Substitutions in a nanobody against a bacterial DUF7718 domain-containing protein

The surface covered by the nanobody ran from the target's strands, across a loop, and onto one face of a helix. It belonged to a bacterial DUF7718 domain-containing protein, and it mixed aromatic side chains with charged and polar ones.

Target sequence: MRLQYETFVQDKWCAVVRYDNSHGYPHRDVLHPNGEEDKFPLRFADLNTFVLYAEQDMKDRWQWYKDRFLKEIKTP

Starting nanobody sequence: QVQLVETGGGLVQAGGSLRLSCAASGNTSGINPMGWYRQAPGKQRELVAAIFDNGVKDYADSVQGRFTISRDNAKNAVYLQMNSLTPEDTAVYFCNAQSIDDERGGKVDNYWGQGTQVTVSS

Predicted complex (target, then binder):
Amino acid sequence: MRLQYETFVQDKWCAVVRYDNSHGYPHRDVLHPNGEEDKFPLRFADLNTFVLYAEQDMKDRWQWYKDRFLKEIKTP
Amino acid sequence: QVQLVETGGGLVQAGGSLRLSCAASGNTSGINPMGWYRQAPGKQRELVAAIFDNGVKDYADSVQGRFTISRDNAKNAVYLQMNSLTPEDTAVYFCNAQSIDDERGGKVDNYWGQGTQVTVSS
């Protein structure tokens, strides 16, 4: 599973936050305009629960993630 | 910072029930999820149950159907009702709370209680 939020800035779509389990465990990735990427392991007993959590988090917090990303562009 | 205080552990006979409580205090904004881990001597700490702020609940297979997690948002508290206990449930149970720090990076912080002993006699 991979769920990624992107925002359009400087004429391109940029990844901002990602939920992913392609490495055999759930994790949250935070992407920065400078190309850096922070990975945070998450613990779930059931991968279906991880999917539900990730989807709800994006619905609830996408504006916050966008605002954080844009602030980093404006204040390098 | 978040402080977690557990109560409700003890000694119980197999087939019995216990209810664990955990109250969060301090800077509790952004806590999601809250839950319970357990650790038996010589074993790795394992997730038992977690509850998310949207009401989603996550249970380990070994406790599904026997344990129920619930949350009281007004008290910043989480509860674990443990029914049909067996000696294999004997462990120290730790309350856990996760927080996404909305500073740069969105760091995930973990907070732990001191642990409460649950002992199930055969």

Residues were numbered sequentially along each chain, without an antibody numbering scheme. All structures were models, and computation rather than experiment decided whether a substitution strengthened binding, weakened it or left it alone. Each candidate carried a substitution in the nanobody and was compared with the reference, the best design up to that point, beginning with the starting sequence.

The first candidate carried p.Phe52Val in CDR2, and predicted binding was reduced. The nanobody's Phe52 had rested against the target's Phe44 in the loop and Tyr53 on the helix. With valine, no reliable binding pose emerged. Valine is also hydrophobic, but it was probably too short to span these aromatic neighbours.

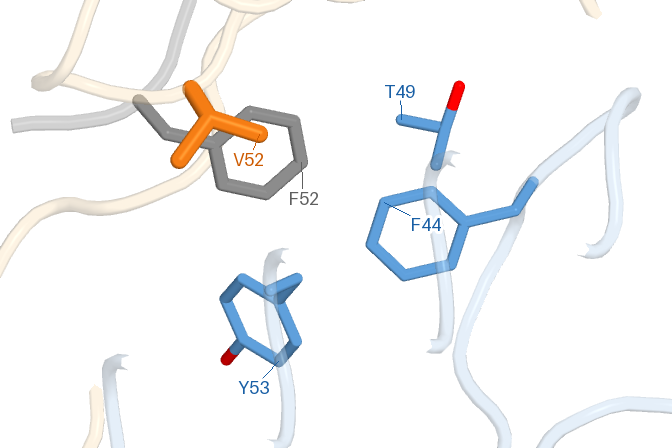
Close-up of p.Phe52Val with target Phe44, Thr49 and Tyr53, showing the old side chain in gray, the new one in orange and the target's residues in blue. In every panel, a dashed line is a polar contact in that particular model; the text goes by what most predictions agree on, which may be fewer bonds.

With p.Phe52Tyr, predicted binding was also reduced. Tyrosine kept the ring that had met target Phe44 and Tyr53, yet the complex could not be modelled with confidence. Its added hydroxyl may have lacked room or a hydrogen-bonding partner. Aromatic character alone was evidently not enough, and Phe52 stayed.

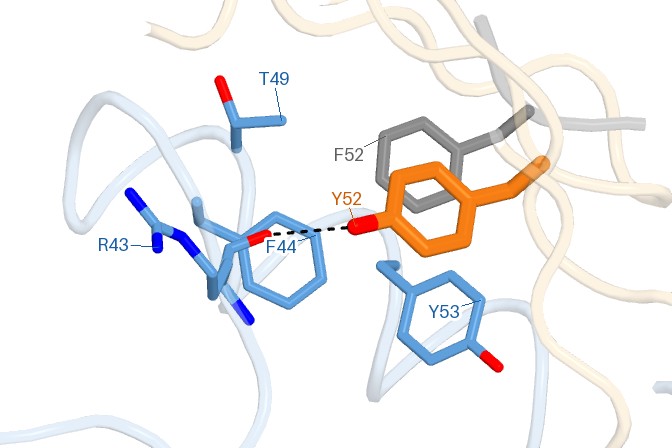
The p.Phe52Tyr substitution with target Arg43, Phe44, Thr49 and Tyr53.

The CDR2 substitution p.Asn54Lys probably reduced predicted binding, though this was less certain. Asn54 had lain against Gln56 on the target helix, whereas the lysine candidate had no dependable pose. A long, charged side chain may have fitted less well than a compact amide.

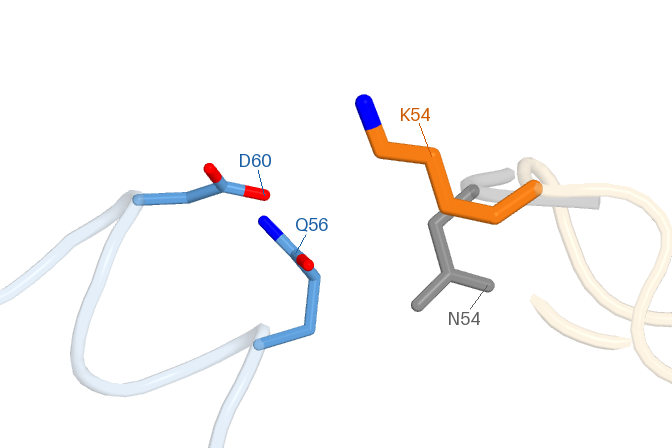
Close-up of p.Asn54Lys beside target Gln56 and Asp60.

In CDR3, p.Lys107Asp reduced predicted binding. Lys107 had leaned on target Phe40, something lysine can do with the hydrocarbon part of its side chain. Aspartate is shorter and opposite in charge, and either difference could have mattered, since the model gave no trustworthy pose to examine.

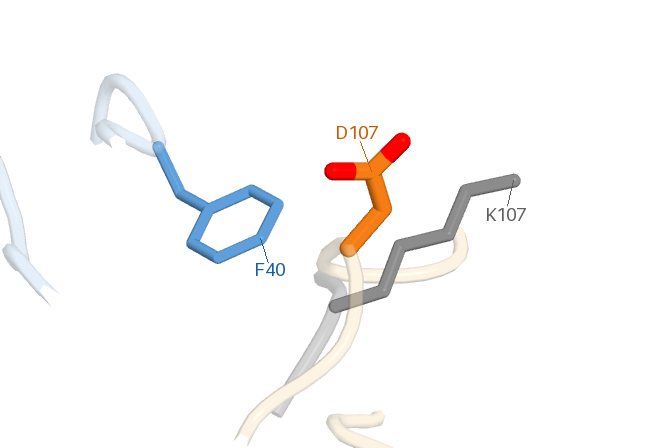
The p.Lys107Asp candidate laid onto the earlier design's pose, with target Phe40.

Predicted binding was greatly improved by p.Ile100Glu, also in CDR3. Isoleucine had simply packed against Arg28 on a target strand, offering nothing to its positive charge. Glutamate formed salt bridges with target Arg28 and Arg61. The gain most likely came from placing a carboxylate where the target presented basic side chains. This candidate became the reference.

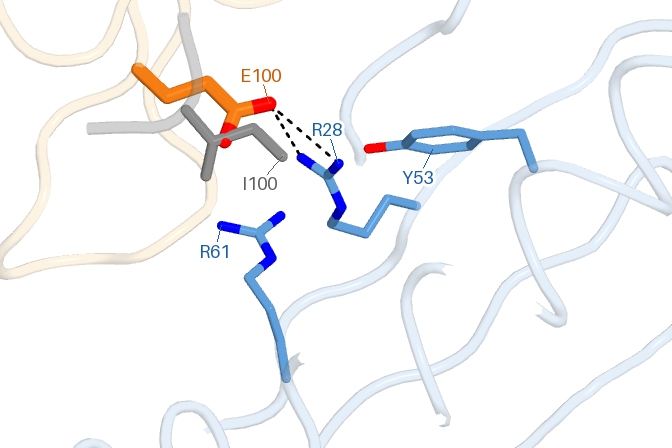
Position 100 in p.Ile100Glu, with target Arg28, Tyr53 and Arg61.

The next candidate, p.Tyr59Trp in CDR2, showed a large reduction in predicted binding. Tyr59 had only grazed Ala45 and Asp46 in the target loop, and tryptophan left the nanobody without a convincing pose. Such light contact did not explain the size of the loss, although the larger ring might have disturbed the nanobody's own structure.

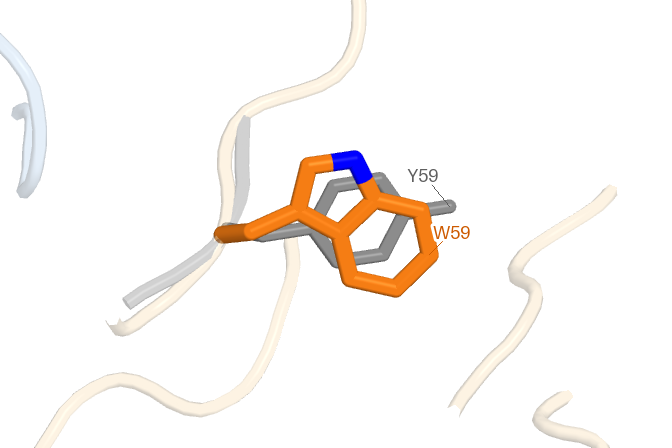
Close-up of p.Tyr59Trp, with no target residue near enough to be drawn.

For p.Glu100Met, predicted binding was reduced. The salt bridges to target Arg28 and Arg61 gave way to plain packing against Arg28, much as with the original isoleucine. Methionine has comparable reach to glutamate but no charge, which supported the inference that the carboxylate was what mattered.

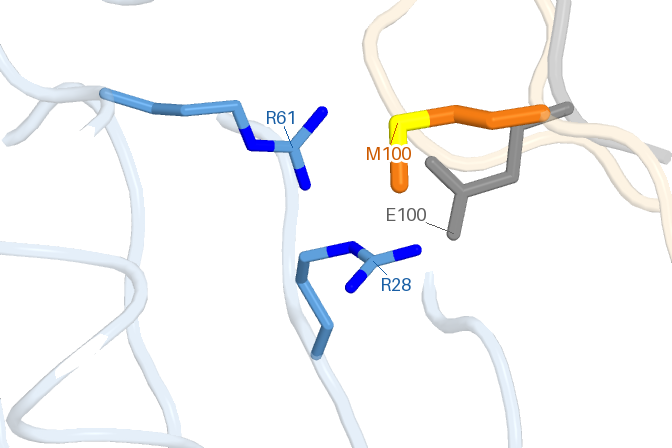
The p.Glu100Met substitution with target Arg28 and Arg61.

Introducing p.Asp58Val into CDR2 sharply reduced predicted binding. Asp58 had nestled against target Phe44, Ala45 and Thr49 and made hydrogen bonds to the backbone of Ala45 and Asp46. A carboxylate suits a loop with exposed backbone NH groups. Valine's side chain cannot accept hydrogen bonds, which probably explained why no credible pose was found.

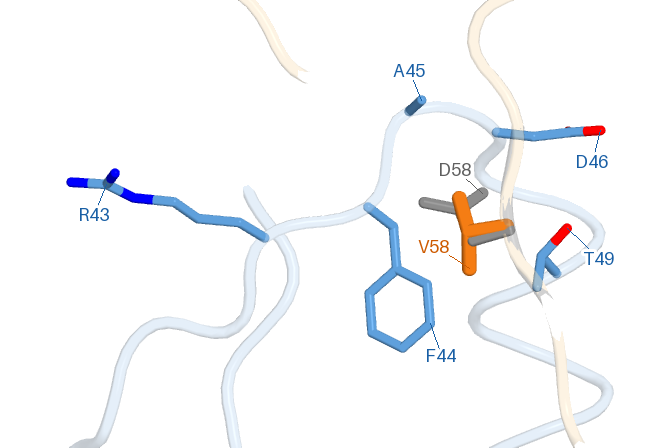
The p.Asp58Val candidate laid onto the earlier design's pose, with target Arg43, Phe44, Ala45, Asp46 and Thr49.

Under p.Asn54Pro, predicted binding was greatly reduced. In the current reference, Asn54 touched both Tyr53 and Gln56 on the target helix, but the proline candidate could not be placed reliably. Proline removes the side-chain amide and restricts the backbone, so it may have distorted CDR2 as well as losing local contact.

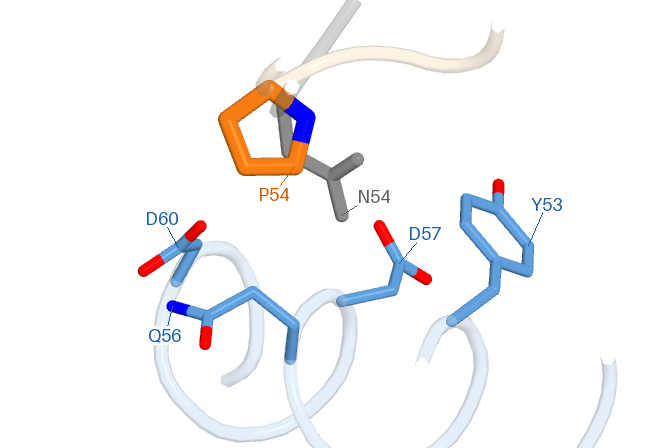
Close-up of p.Asn54Pro with target Tyr53, Gln56, Asp57 and Asp60.

The CDR3 substitution p.Gly105Arg improved predicted binding. Glycine had brushed target Val30, and arginine made similarly faint contact with target Asp38, so direct contacts did not account for the gain. Arginine may have suited the acidic stretch formed by the target's Glu36, Glu37 and Asp38, or replacing glycine may have steadied CDR3. The candidate became the reference, carrying Glu100 forward together with Arg105.

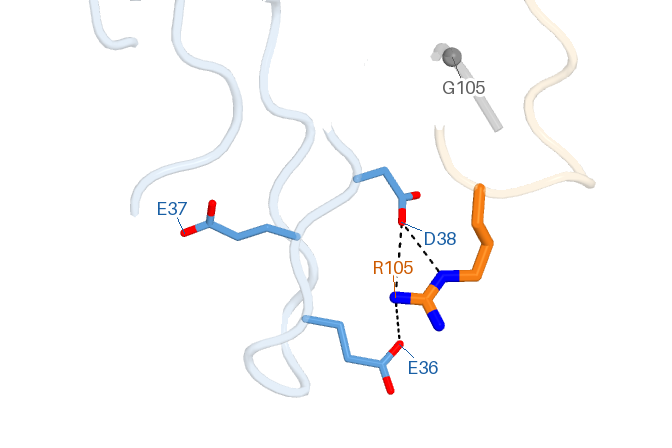
The p.Gly105Arg substitution, with the old binder laid onto the new pose, near target Glu36, Glu37 and Asp38.

In CDR1, p.Asn32Phe brought a large reduction in predicted binding. The nanobody's Asn32 had made a hydrogen bond to target Tyr53, while phenylalanine packed against Tyr53 and Leu42 instead. Elsewhere, the nanobody's Glu100 regained a salt bridge to target Arg61, absent from the current reference, but lost the packing it had there against Phe40. The new contacts apparently did not make up for burying a bulky ring where a small polar partner had been.

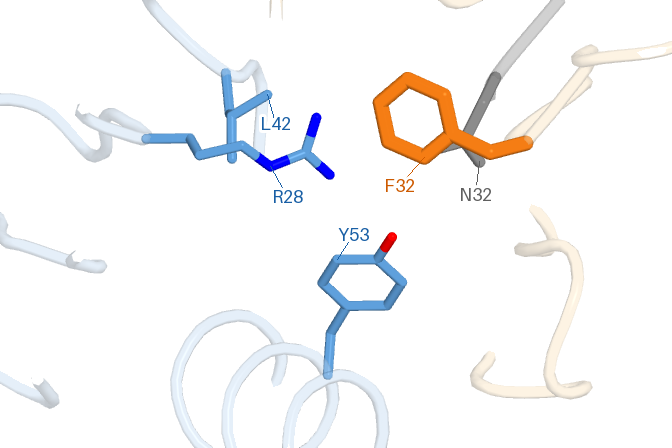
Close-up of p.Asn32Phe with target Arg28, Leu42 and Tyr53.

Predicted binding was strongly reduced with p.Lys107His. By this stage Lys107 made only glancing contact with target Phe40, yet histidine yielded no reliable pose. The contacts left this unexplained. Both aspartate and histidine are shorter than lysine and lack its full positive charge, so length or charge may have mattered.

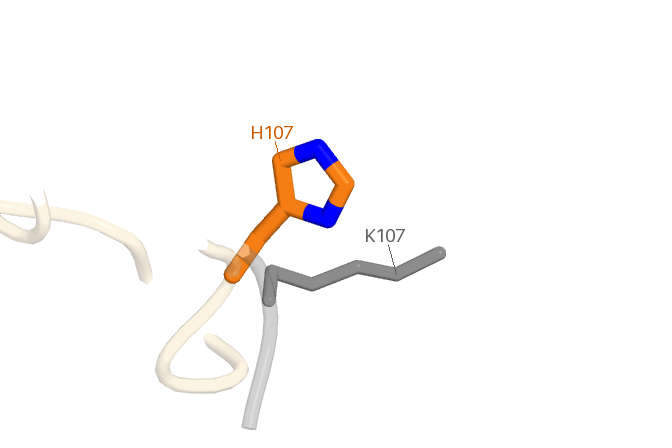
The p.Lys107His candidate laid onto the earlier design's pose, with no target residue close enough to be drawn.

Another candidate carried p.Asp58Leu, and its predicted binding was greatly reduced. In the reference, Asp58 hydrogen-bonded to target Thr49 as well as to the backbone of Ala45 and Asp46. With leucine, the nanobody settled in a different pose, in which the new side chain lay against the target's Asn48, Thr49 and Leu52. Leucine resembles aspartate in shape, so the loss pointed to the missing polar group.

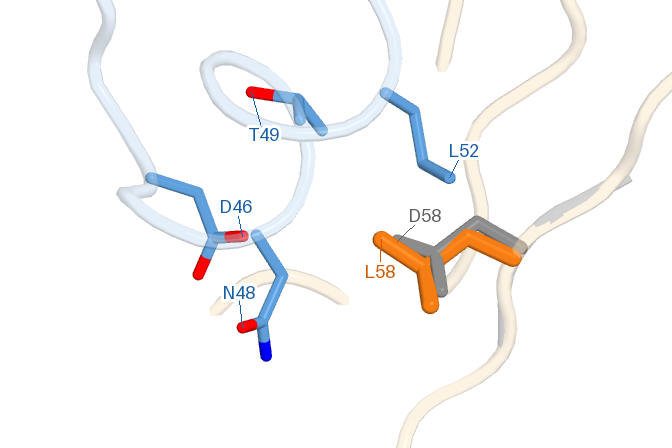
The p.Asp58Leu substitution, with the old binder laid onto the new pose, near target Asp46, Asn48, Thr49 and Leu52.

After p.Asn110Asp in CDR3, predicted binding was essentially unchanged. Asn110 had had no consistent contact with the target. Aspartate formed a salt bridge with target Arg43, and the nanobody's Asn96 gained a hydrogen bond to the same arginine. These bonds may only have repaid the cost of taking charged groups away from water. The reference kept Asn110.

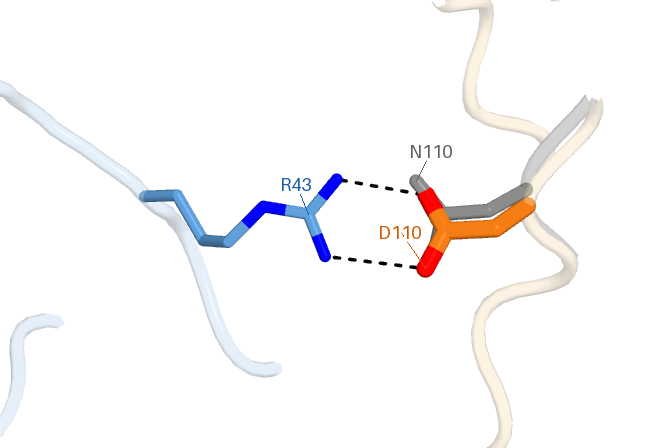
Close-up of p.Asn110Asp with target Arg43.

The substitution p.Glu100Trp reduced predicted binding. Glu100 had combined a salt bridge to target Arg28 with packing against Phe40, and tryptophan retained only the contact with Phe40. A large aromatic surface therefore seemed a poor exchange for the charge pair.

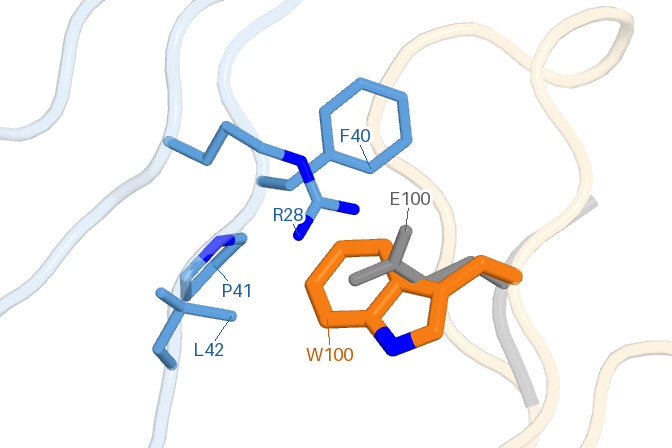
The p.Glu100Trp substitution with target Arg28, Phe40, Pro41 and Leu42.

With p.Arg105His, predicted binding remained about the same. Histidine packed against target Asp38 and made a hydrogen bond to it, where arginine had hardly made contact. Because histidine is mostly uncharged at neutral pH, a full positive charge did not appear essential here, and a polar side chain facing the acidic stretch may have been sufficient. Arg105 was retained.

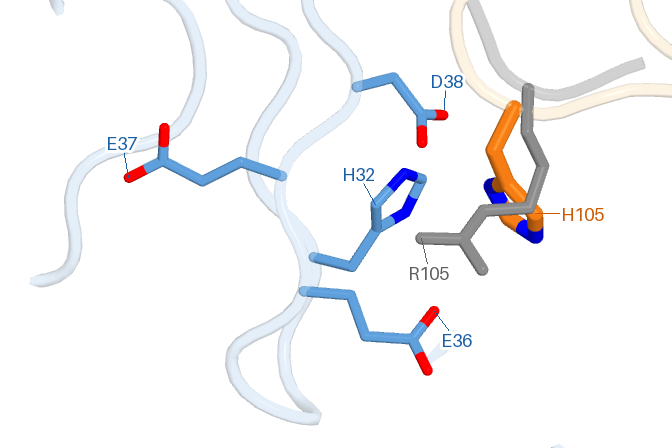
Close-up of p.Arg105His with target His32, Glu36, Glu37 and Asp38.

Predicted binding was reduced by p.Val108Ile in CDR3. Val108 had sat against Phe40 and Pro41 on the target strand, but isoleucine met only Phe40. The nanobody's Asp58 also lost its hydrogen bond to target Thr49. The extra carbon may have nudged the nanobody out of a close fit, with effects reaching across the interface.

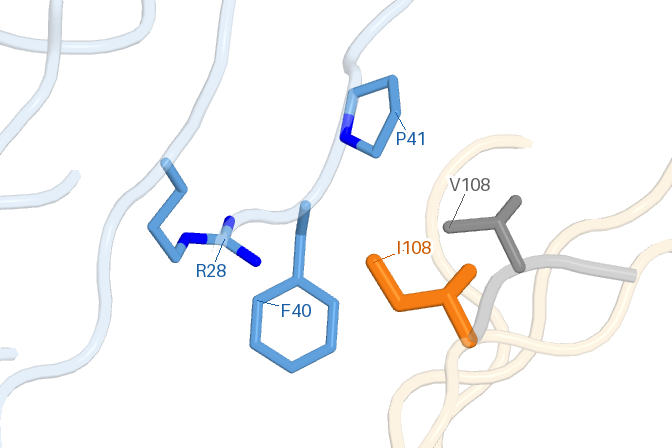
The p.Val108Ile substitution with target Arg28, Phe40 and Pro41.

A large reduction in predicted binding followed p.Asp58Met. Methionine could not reproduce the side-chain hydrogen bonds of Asp58 to the target loop and Thr49, and no dependable pose was obtained. Branched and flexible hydrophobic side chains had now fared alike, suggesting that this site depended on polar bonding.

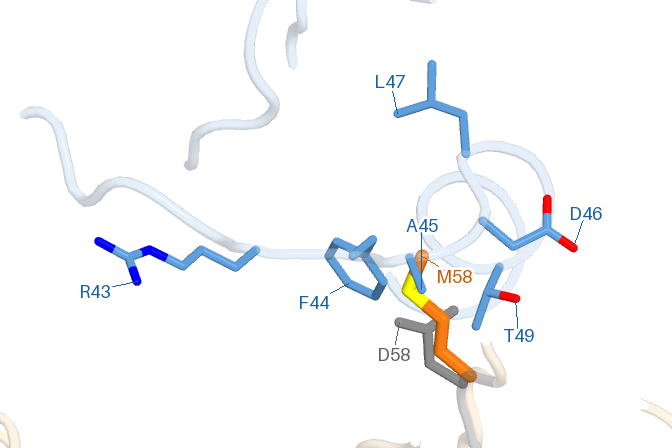
The p.Asp58Met candidate laid onto the earlier design's pose, with target Arg43, Phe44, Ala45, Asp46, Leu47 and Thr49.

For p.Glu100Gly, predicted binding was reduced. Glycine lost the salt bridge to target Arg28 and the packing on Phe40, and kept no stable contact of its own. Elsewhere, the nanobody's Leu47 packed against target Arg43, its Asp102 against target Trp64, and its Arg105 hydrogen-bonded to target His32. These scattered gains apparently did not replace the glutamate.

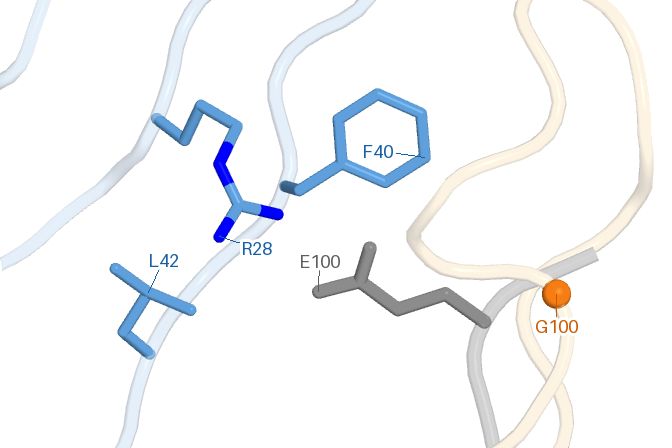
Close-up of p.Glu100Gly with target Arg28, Phe40 and Leu42.

The best design overall was p.Ile100Glu + p.Gly105Arg. Its predicted binding was greatly improved over that of the starting nanobody, although its interface was modelled with only moderate confidence.

Final nanobody sequence: QVQLVETGGGLVQAGGSLRLSCAASGNTSGINPMGWYRQAPGKQRELVAAIFDNGVKDYADSVQGRFTISRDNAKNAVYLQMNSLTPEDTAVYFCNAQSEDDERRGKVDNYWGQGTQVTVSS

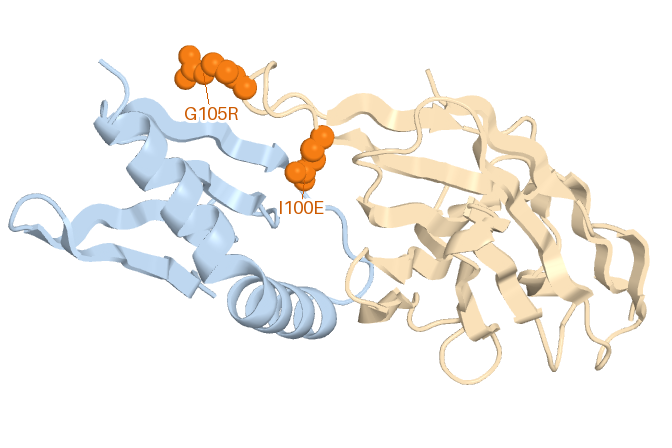
The whole final complex, with the target in pale blue, the nanobody in pale orange and the side chains that differ from the start as orange spheres.

Taken together, the predictions favored an acidic side chain at nanobody position 100, where glutamate paired with target Arg28 and outperformed isoleucine, methionine, tryptophan and glycine. Nearby, they favored a compact valine at position 108 against target Phe40 and Pro41. Arginine or histidine served at position 105, near target Asp38, and lysine was preferred at position 107, though the reasons at both remained uncertain.

At the target loop and helix, the predictions favored Asp58 for hydrogen bonds to Thr49 and the loop backbone, and Phe52 for packing against target Phe44 and Tyr53. Small polar side chains suited the rest of the area around Tyr53, with the nanobody's Asn32 supplying a hydrogen bond and Asn54 lying against the helix. The nanobody's Leu47 and Val56 added hydrophobic contact but were never varied.

The changes to avoid, according to the predictions, were hydrophobic replacements at nanobody positions 58 and 32, loss of the charge at 100, valine or tyrosine at 52, proline and probably lysine at 54, and extra bulk at 59 or 108. A new salt bridge was not automatically useful, as the one to target Arg43 showed, so the predictions favored matching charge at Arg28 while preserving the close fit around it.